# Editing a minibinder against ornithine carbamoyltransferase

The starting design is a 70-residue helical minibinder that sits against a mostly helical surface of ornithine carbamoyltransferase from Methanobrevibacter smithii. Every structure and binding outcome here is computed, and none is measured.

Target sequence: MSNLLSVCDIKDEVLDILELAKNFKEGKMEEKPLAGKSLAMIFQKSSTRTRVSFDVGMYQLGGQALFLSSSELQMGRGEPIPDTAKVLSRFVDGIMIRAIEHDDVVELAKYSDVPVISGLTNLEHPCQALADMLTIQEHLGKLEGKKLCFVGDGNNVCNSLLLMAPLVGMDMSVACPEGYEPNEDIVNMAKKLAEEHNKEITISSDLKVALDNVDVVYTDVWVSMGDEKEAEQRQKDFAPYQVNSNLMSLANDGAIFMHCLPAIRGQEVSGEVIDGPQSVVFDEAENRLHAQKAVLYHFLK

Starting binder: MGKYLKEFIEILEKYIDEMSPSLRRRLERFIERGSDDQREFIRELMVFFAEDGDDEEAYEELISAFKKAS

The predicted pose of the binder on its target:
């Protein structure tokens, strides 16, 4: 069984995993399909949201989740990642890891004898992108031919959406200030996938260009973990990119608004948009559970 | 099941004043319905933790109550 570290790891399986997620949400899957299975959950940094979603997900699948902080695993005390992977592989059926550095997840997966699932890293957030696609499909009827615009900082969520969009038949744009573009290697990979799928990727600082024919407006915080020293400058640079009613009016009629949460009202999004009728953020939050159950089932079955 | 579902709701009510206006309205409507549908509780749990990111006390209380109710 392979790992889920990047959206590219599931490029041939994305639509199948989305169908699983839909079936789990609709109550159409077998009861307790992971009975007797254990998932180790490793957190290099505390994350209650990731912990809840995988814990509940494994519980509903009939399995068990084990919460393991890096201090309890000696990883915070310098123990080599290969040794941790080899030891855990003897006791559990899968490993979920929430790391800061993407390379730590890659290293763990290299030495693991069981599937490794990224909770998120500084590079990507694959499970969020899957939940987002499930939500878009629910609200817009289909994914093929739709366009998503990510507005703001080209971060880990943006990166996974860039890779995911062509795989599900969507065009994508990124509206960002100069200097805040997504990771160059991710953009190059996303454009290659888009060419293979006859889709378009556009990165622009011009909101009218980026939001043209857009069905989904997506944003995230302007100041992520690790960017706190830049907070004042980032707020100045991103101020023209607040998702408000005027920005939403540049997208298609019937466009939905999405945000992976938590949101800062008055910064990346206005209250009237995120709390308004175009917002699907609570359905998006729920769908994290259904998407992650599909991932757990797919990798641990 | 009804007893543990009521305990779960009572724990959620402890955090209602910390919520955004739209999350509060959603949870108030959920509480007023008096639902015993487990899928509805799961949805509200996921939505709550999406907004209230790193509250370990809420995690311990809500997850314990959820597992008892299931």
């Amino acid at each position: 069984m392979s790992n889920l570290l990047s959206v590219c790891d599931i490029k041939d399986e994305v639509l199948d995993i989305l169908e699983l997620a839909k079936n789990f949400k609709e109550g159409k899957m077998e009861e307790k399909p992971l009975a007797g299975k254990s998932l180790a959950m490793i957190f290099q940094k505390s994350s209650t949201r990731t912990r809840v979603s995988f814990d509940v997900g494994m519980y509903q699948l009939g399995g068990q989740a084990l919460f393991l902080s890096s201090s309890e695993l000696q990883m915070g005390r310098g123990e080599p990642i290969p040794d941790t992977a080899k030891v855990l592989s003897r006791f559990v059926d899968g490993i979920m890891i929430r790391a800061i550095e993407h390379d730590d997840v890659v290293e763990l997966a290299k030495y693991s004898d069981v599937p490794v699932i990224s909770g998120l890293t500084n590079l990507e957030h694959p499970c969020q992108a899957l939940a987002d696609m499930l939500t878009i499909q629910e609200h817009l009827g289909k994914l093929e031919g739709k366009k998503l615009c990510f507005v703001g900082d080209g971060n880990n969520v943006c990166n996974s959406l860039l890779l995911m969009a062509p795989l599900v038949g969507m065009d994508m744009s990124v509206a960002c200030p100069e200097g805040y573009e997504p990771n160059e290697d991710i953009v190059n990979m996303a454009k290659k996938l888009a060419e293979e799928h006859n889709k378009e990727i556009t990165i622009s600082s011009d909101l009218k260009v980026a939001l043209d024919n857009v069905d989904v407006v997506y944003t995230d915080v302007w100041v992520s973990m690790g960017d706190e020293k830049e907070a004042e400058q980032r707020q100045k640079d991103f101020a023209p990119y607040q998702v408000n009613s005027n920005l939403m009016s540049l997208a298609n009629d019937g466009a939905i608004f999405m945000h992976c949460l938590p949101a800062i009202r008055g910064q990346e999004v206005s209250g009237e948009v995120i709390d308004g009728p175009q917002s699907v953020v609570f359905d998006e939050a729920e769908n994290r559970l259904h998407a992650q159950k599909a991932v757990l089932y797919h990798f641990l079955k | 099941m009804g007893k543990y579902l009521k305990e779960f709701i009572e724990i959620l009510e402890k955090y209602i004043d910390e919520m955004s206006p739209s999350l509060r309205r959603r949870l108030e409507r959920f509480i007023e319905r008096g639902s015993d549908d487990q899928r509805e509780f799961i949805r509200e749990l996921m939505v709550f933790f999406a907004e209230d990111g790193d509250d370990e006390e809420a995690y311990e209380e809500l997850i314990s109550a959820f597992k008892k109710a299931s």

The binder's third helix runs through the middle of the interface, laying Leu45, Met46, Val47, Phe49 and Ala50 across a surface that includes target Val52, Leu261, Phe282 and Leu289. On one side, its second helix meets target Asp275 and Phe282. On the other, its fourth helix follows the target helix that carries Thr48, Arg51 and Asp55.

## The central helix and its polar neighbours

Trial 1. Binder Arg43, in the third helix, lies against target Glu286 and forms a salt bridge with it. What does p.Arg43Lys do?

Result: Predicted affinity decreases, and the starting design remains the baseline, the best design so far. The variant cannot be placed reliably on the target. Lysine keeps the charge, so arginine's reach or broad guanidinium group may matter in this setting.

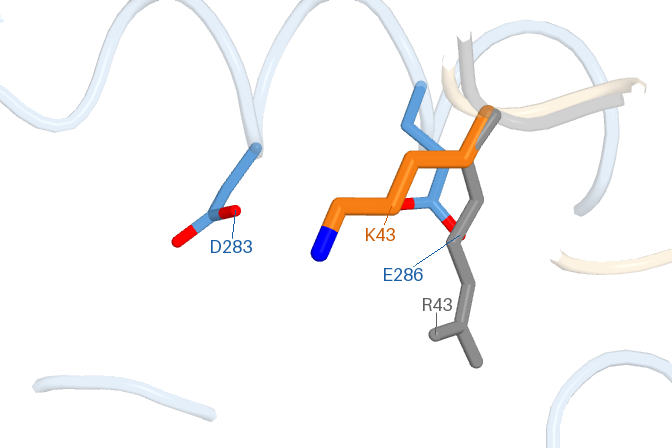
Binder edit p.Arg43Lys near target Asp283 and Glu286, with the old side chain gray, the new one orange and target residues blue. Only one of the repeated predictions is pictured each time, with dashes for its possible hydrogen bonds; some don't hold up in repeat predictions, and the text doesn't count them.

Trial 2. Binder Ser20, in a loop, hydrogen-bonds to target Arg265. Binder Glu51, in the third helix, forms a salt bridge with that arginine and touches target Phe282. How does p.Ser20Trp + p.Glu51Phe fare?

Result: The pair is expected to hurt binding severely and is dropped. No dependable bound arrangement emerges. Replacing the arginine's polar partners with bulky aromatics probably leaves its charge poorly satisfied, though neither edit can be blamed alone.

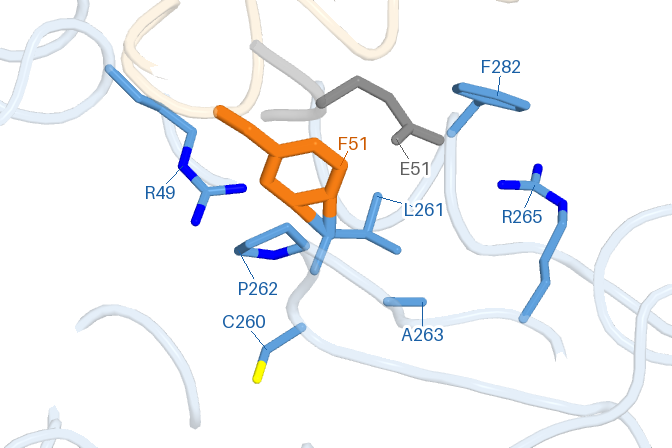
Binder edit p.Glu51Phe with target Arg49, Leu261, Arg265 and Phe282 among the surrounding residues.

Trial 3. Binder Ile42, in the third helix, rests against target Gln60 and Leu289. What follows from p.Ile42Asp?

Result: This edit is expected to enhance affinity and enters the baseline. Asp42 hydrogen-bonds to target Gln60 while still touching Leu289, and the backbone of binder Ala50 gains a hydrogen bond to target Arg49. The carboxylate likely suits glutamine's amide better than a hydrocarbon does.

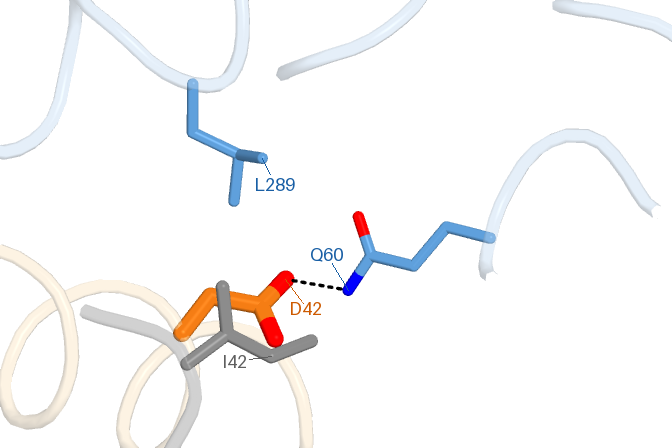
Binder edit p.Ile42Asp beside target Gln60 and Leu289.

## The fourth helix

Trial 4. Binder Tyr59 lies over target Thr48, Arg51 and Val52, with hydrogen bonds to target Arg51 and Asp55. What is the effect of p.Tyr59Gln?

Result: The variant is less likely to bind, by the model, and the baseline stands. Gln59 touches and hydrogen-bonds to target Thr48 and Arg51 but loses Val52 and Asp55. Neighbouring contacts shift too: binder Ile63 picks up target Arg51 and Asp55, while binder Lys67 loses a backbone hydrogen bond to the target's own Tyr59. The new contacts apparently cannot make up for the ring.

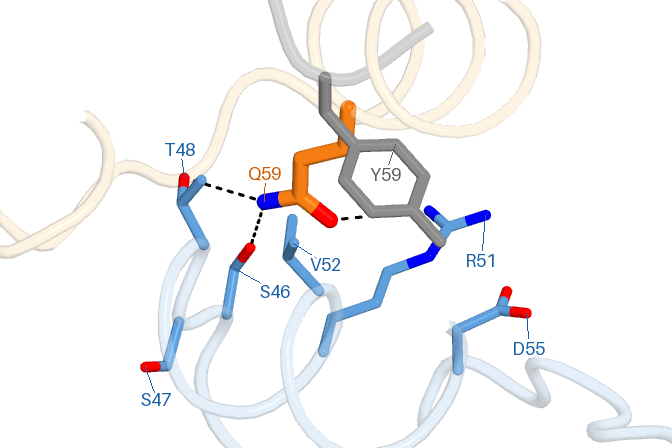
Binder edit p.Tyr59Gln with target Ser46, Ser47, Thr48, Arg51, Val52 and Asp55.

Trial 5. Binder Tyr59 again starts with both its packing and its hydrogen bonds. What about p.Tyr59Leu?

Result: Leucine is predicted to diminish binding, so tyrosine stays. Leu59 keeps target Thr48 and Val52 but gives up Arg51 and Asp55. Taken with glutamine, this suggests that the site favors a nonpolar body and a polar tip in the same side chain.

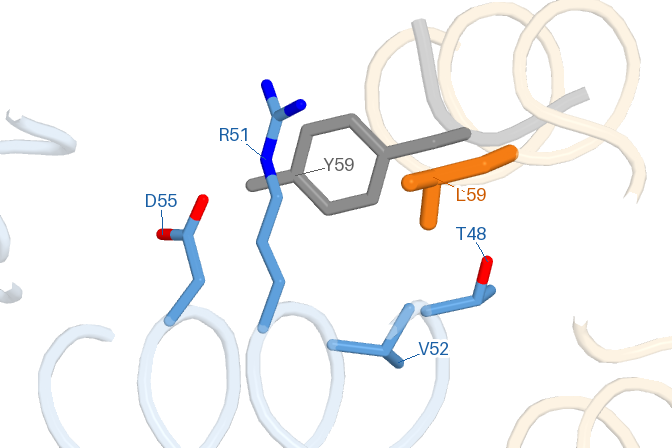
Binder edit p.Tyr59Leu facing target Thr48, Arg51, Val52 and Asp55.

## The tip of the central helix and the adjoining loop

Trial 6. Binder Ala50, in the third helix, touches target Leu261, and its backbone hydrogen-bonds to target Arg49. How does p.Ala50Gly compare?

Result: Glycine is expected to reduce affinity and is not kept. It only grazes target Arg49, Leu261, Pro262 and Ala285. Removing the methyl group probably leaves a gap, and glycine's flexibility may also loosen the helix.

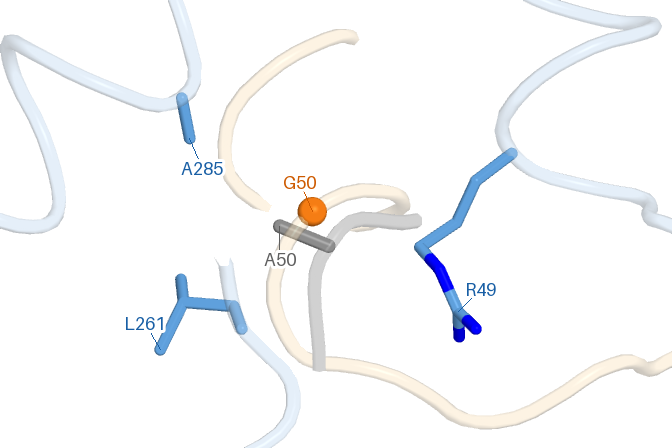
Binder edit p.Ala50Gly among target Arg49, Leu261 and Ala285.

Trial 7. Binder Asp55, in the loop before the fourth helix, just brushes target Thr48. What happens with p.Asp55Asn?

Result: Predicted affinity is about the same, and the baseline is retained. Asn55 has no lasting target contact. Binder Met46 gains contact with target Val52, while binder Ala50 loses its hydrogen bond to target Arg49. The charge on this loop residue seems to contribute little.

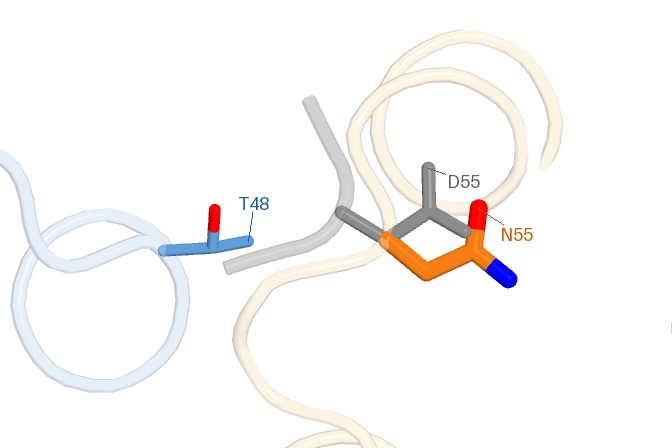
Binder edit p.Asp55Asn near target Thr48.

## Positions off the contact surface

Trial 8. Neither binder Glu18, in the first helix, nor binder Phe41, in the third, touches the target consistently. What does p.Glu18Gln + p.Phe41Met do?

Result: Together the edits are predicted to boost binding, and both join the baseline. Neither new residue makes steady contact, so the contacts do not explain the gain. An effect on the binder's own fold is possible, and the two edits' contributions cannot be separated.

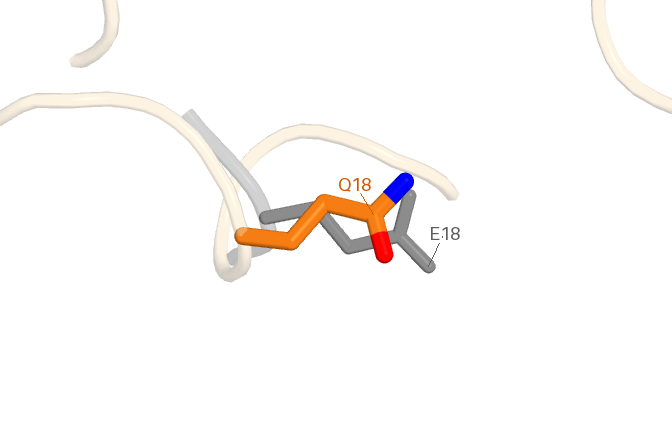
Binder edit p.Glu18Gln, with no target residue close enough to be drawn.

## Along the central helix and into the loop

Trial 9. In the present baseline, binder Arg43 leans on target Glu286 without the starting design's salt bridge. How does p.Arg43Lys fare here?

Result: Predicted binding is essentially unchanged, and arginine stays. Lys43 contacts target Phe282, Asp283 and Glu286, forming a salt bridge with Asp283. That alternative partner may explain the contrast with trial 1, and the cost of this edit appears to depend on the rest of the binder.

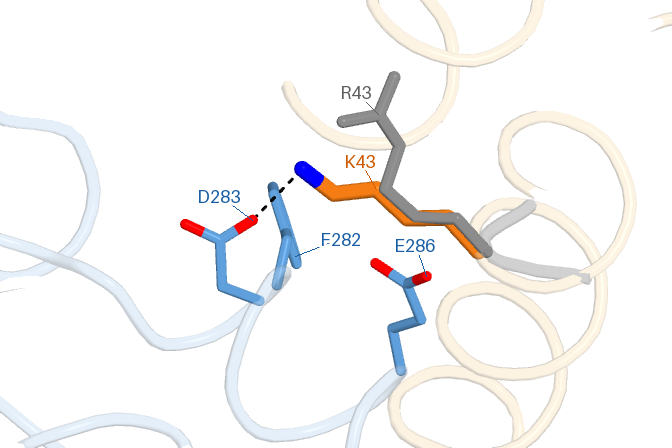
Binder edit p.Arg43Lys with target Phe282, Asp283 and Glu286.

Trial 10. Binder Phe49, in the third helix, covers target Thr48 and Val52. What comes of p.Phe49Asn?

Result: Predicted affinity falls, and the edit is set aside. Asn49 touches target Arg49 and Val52, with hydrogen bonding to Arg49 that involves both backbones. Binder Leu45 and Met46 gain target Val56 and Arg288, respectively. Even so, a small amide is probably a poor substitute for broad nonpolar cover.

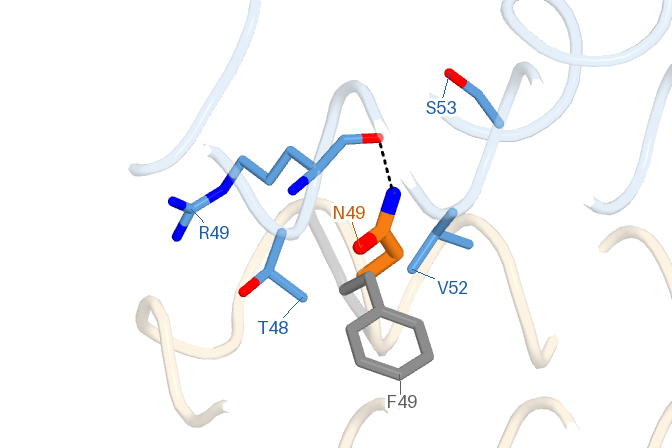
Binder edit p.Phe49Asn against target Thr48, Arg49, Val52 and Ser53.

Trial 11. Binder Leu45, in the third helix, presses on target Val52, while binder Asp55 skims target Thr48 from the loop. What is the effect of p.Leu45Lys + p.Asp55Phe?

Result: This variant is far less likely to bind, by the model, and is discarded. Its placement on the target is uncertain. Putting a charge against the valine is a plausible cause, but an exposed phenylalanine in the loop could also contribute.

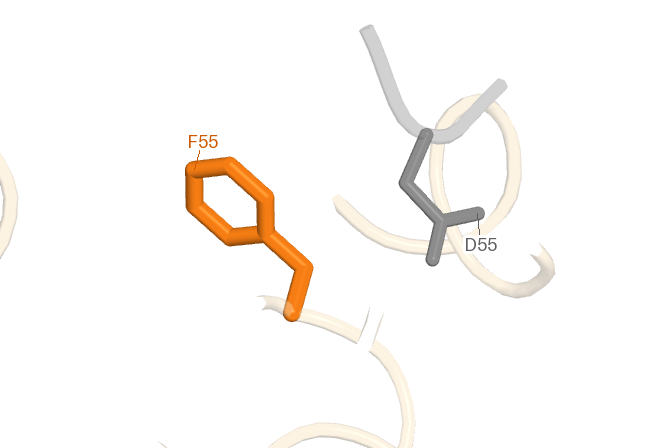
Binder edit p.Asp55Phe, with the variant laid onto the earlier design's pose and no target residue near enough to be drawn.

Trial 12. Binder Asp54, in the same loop, hydrogen-bonds to the backbone of target Thr48. How does p.Asp54Glu compare?

Result: The edit is expected neither to help nor to hurt, so the baseline holds. Glu54 loses the hydrogen bond and makes only glancing contact with target Ser46, Ser47 and Thr48. That bond therefore seems dispensable.

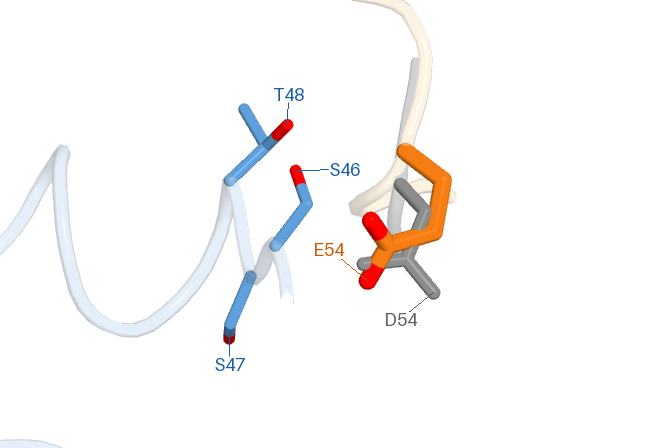
Binder edit p.Asp54Glu beside target Ser46, Ser47 and Thr48.

## The patches around target Phe282 and Val52

Trial 13. Binder Arg26, in the second helix, rests on target Phe282, and binder Tyr59 engages target Thr48, Arg51, Val52 and Asp55. What follows from p.Arg26Leu + p.Tyr59Gln?

Result: Predicted affinity decreases sharply, and neither edit is kept. Leu26 has no stable target contact, Gln59 holds only target Thr48, and binder Asp54 loses its bond to that threonine's backbone. Weakening both flanks at once may explain the size of the drop. The glutamine edit is unfavorable by itself on an earlier baseline, but leucine's share is not isolated.

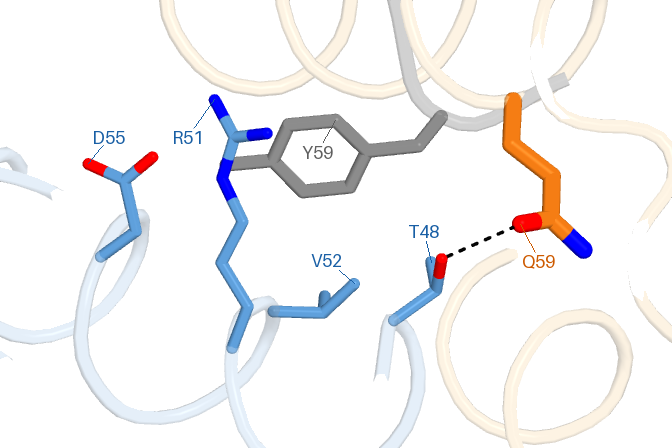
Binder edit p.Tyr59Gln near target Thr48, Arg51, Val52 and Asp55.

Trial 14. Binder Ser22, in the second helix, now hydrogen-bonds to target Arg265 and Asp275. What does p.Ser22His do?

Result: The variant is about as likely to bind, by the model, and serine remains. His22 gives up those hydrogen bonds and lies against target Phe282. Ring packing may roughly repay the lost polar contacts.

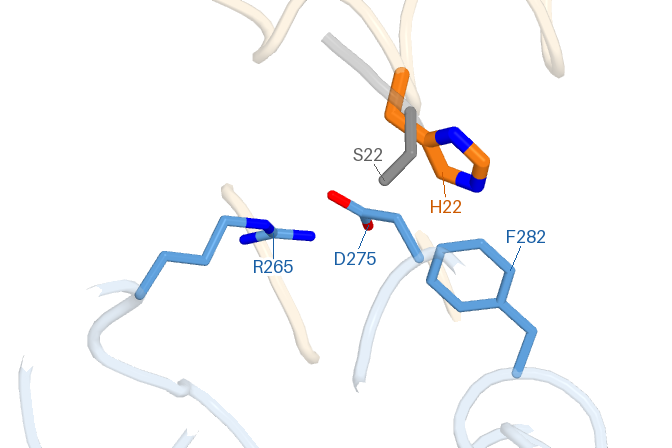
Binder edit p.Ser22His with target Arg265, Asp275 and Phe282.

Trial 15. Binder Arg26 sits against the ring of target Phe282. What happens with p.Arg26Met?

Result: Predicted affinity increases, and this design becomes the baseline. Met26 keeps the contact, binder Ser22 and Arg43 join it on target Phe282, and Arg43 also reaches target Asp283. A flexible, uncharged chain probably suits the aromatic ring. Shape may matter too, since the shorter, branched leucine in trial 13 does not hold this contact.

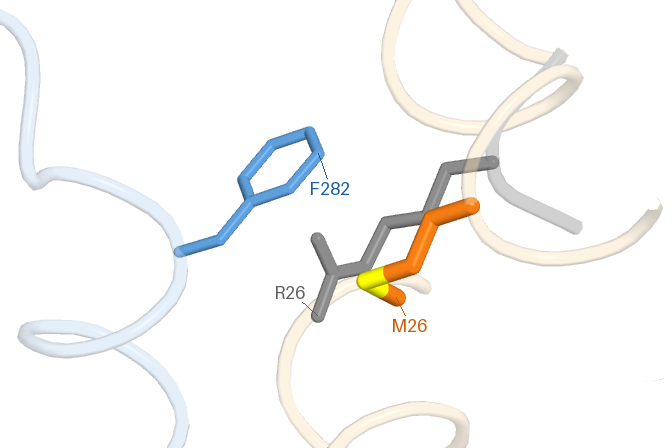
Binder edit p.Arg26Met against target Phe282.

Trial 16. Binder Phe49 lies across target Thr48 and Val52. How does p.Phe49Met fare?

Result: Expected affinity holds about level, so phenylalanine is retained. Met49 covers the same residues, and its backbone hydrogen-bonds to target Arg49. Binder Leu45 gains target Val56, and the backbone of binder Gly53 replaces binder Asp54 as a hydrogen-bond partner for target Thr48. Set beside asparagine, this suggests that nonpolar bulk matters more here than aromaticity.

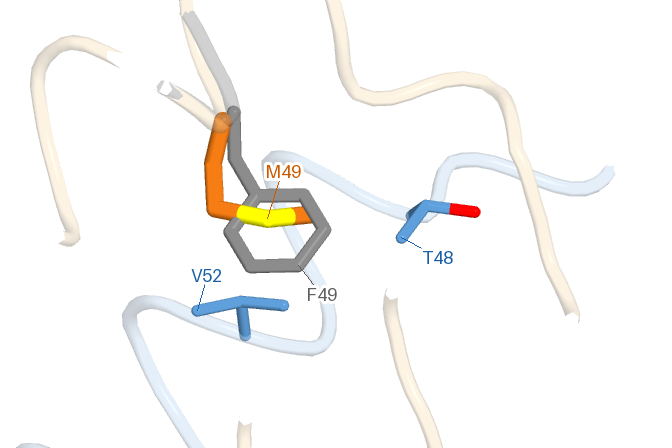
Binder edit p.Phe49Met over target Thr48 and Val52.

## The whole interface

The best design comes from trial 15 and carries p.Glu18Gln + p.Arg26Met + p.Phe41Met + p.Ile42Asp. By the model, it is far more likely to bind than the starting design, and its interface is predicted with confidence.

Final binder: MGKYLKEFIEILEKYIDQMSPSLRRMLERFIERGSDDQREMDRELMVFFAEDGDDEEAYEELISAFKKAS

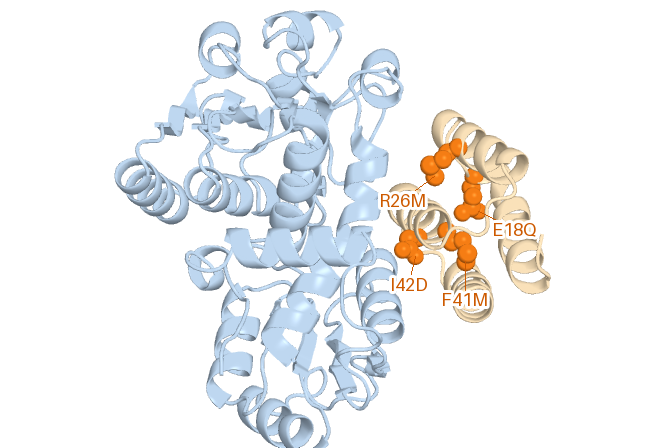
The final complex, with the target pale blue, the binder pale orange and side chains that differ from the start shown as orange spheres.

The predictions favor a nonpolar core on the binder's third helix. Leu45 and a large hydrophobic residue at 49, either phenylalanine or methionine, cover target Val52. Binder Met46 meets target Leu289, and binder Ala50 sets its methyl group against target Leu261. Binder Val47 lies on target Phe282, where methionine is the preferred partner among the residues tried at binder position 26.

Around that core, the predictions favor matched polar groups: binder Asp42 for target Gln60, a positive side chain at binder position 43 for target Asp283 and Glu286, and binder Glu51 for target Arg265. Arginine is the safer choice at 43. Binder Tyr59 supplies both a ring for target Val52 and hydrogen bonding for target Arg51 and Asp55. Binder positions 22, 54 and 55 tolerate the polar replacements tried.

The predictions argue against replacing binder Tyr59 with glutamine or leucine, placing a small polar residue at binder position 49, or trimming Ala50 to glycine. More tentatively, because the evidence comes from paired edits, they also disfavor a charge against target Val52 and bulky aromatics in place of the polar partners of target Arg265.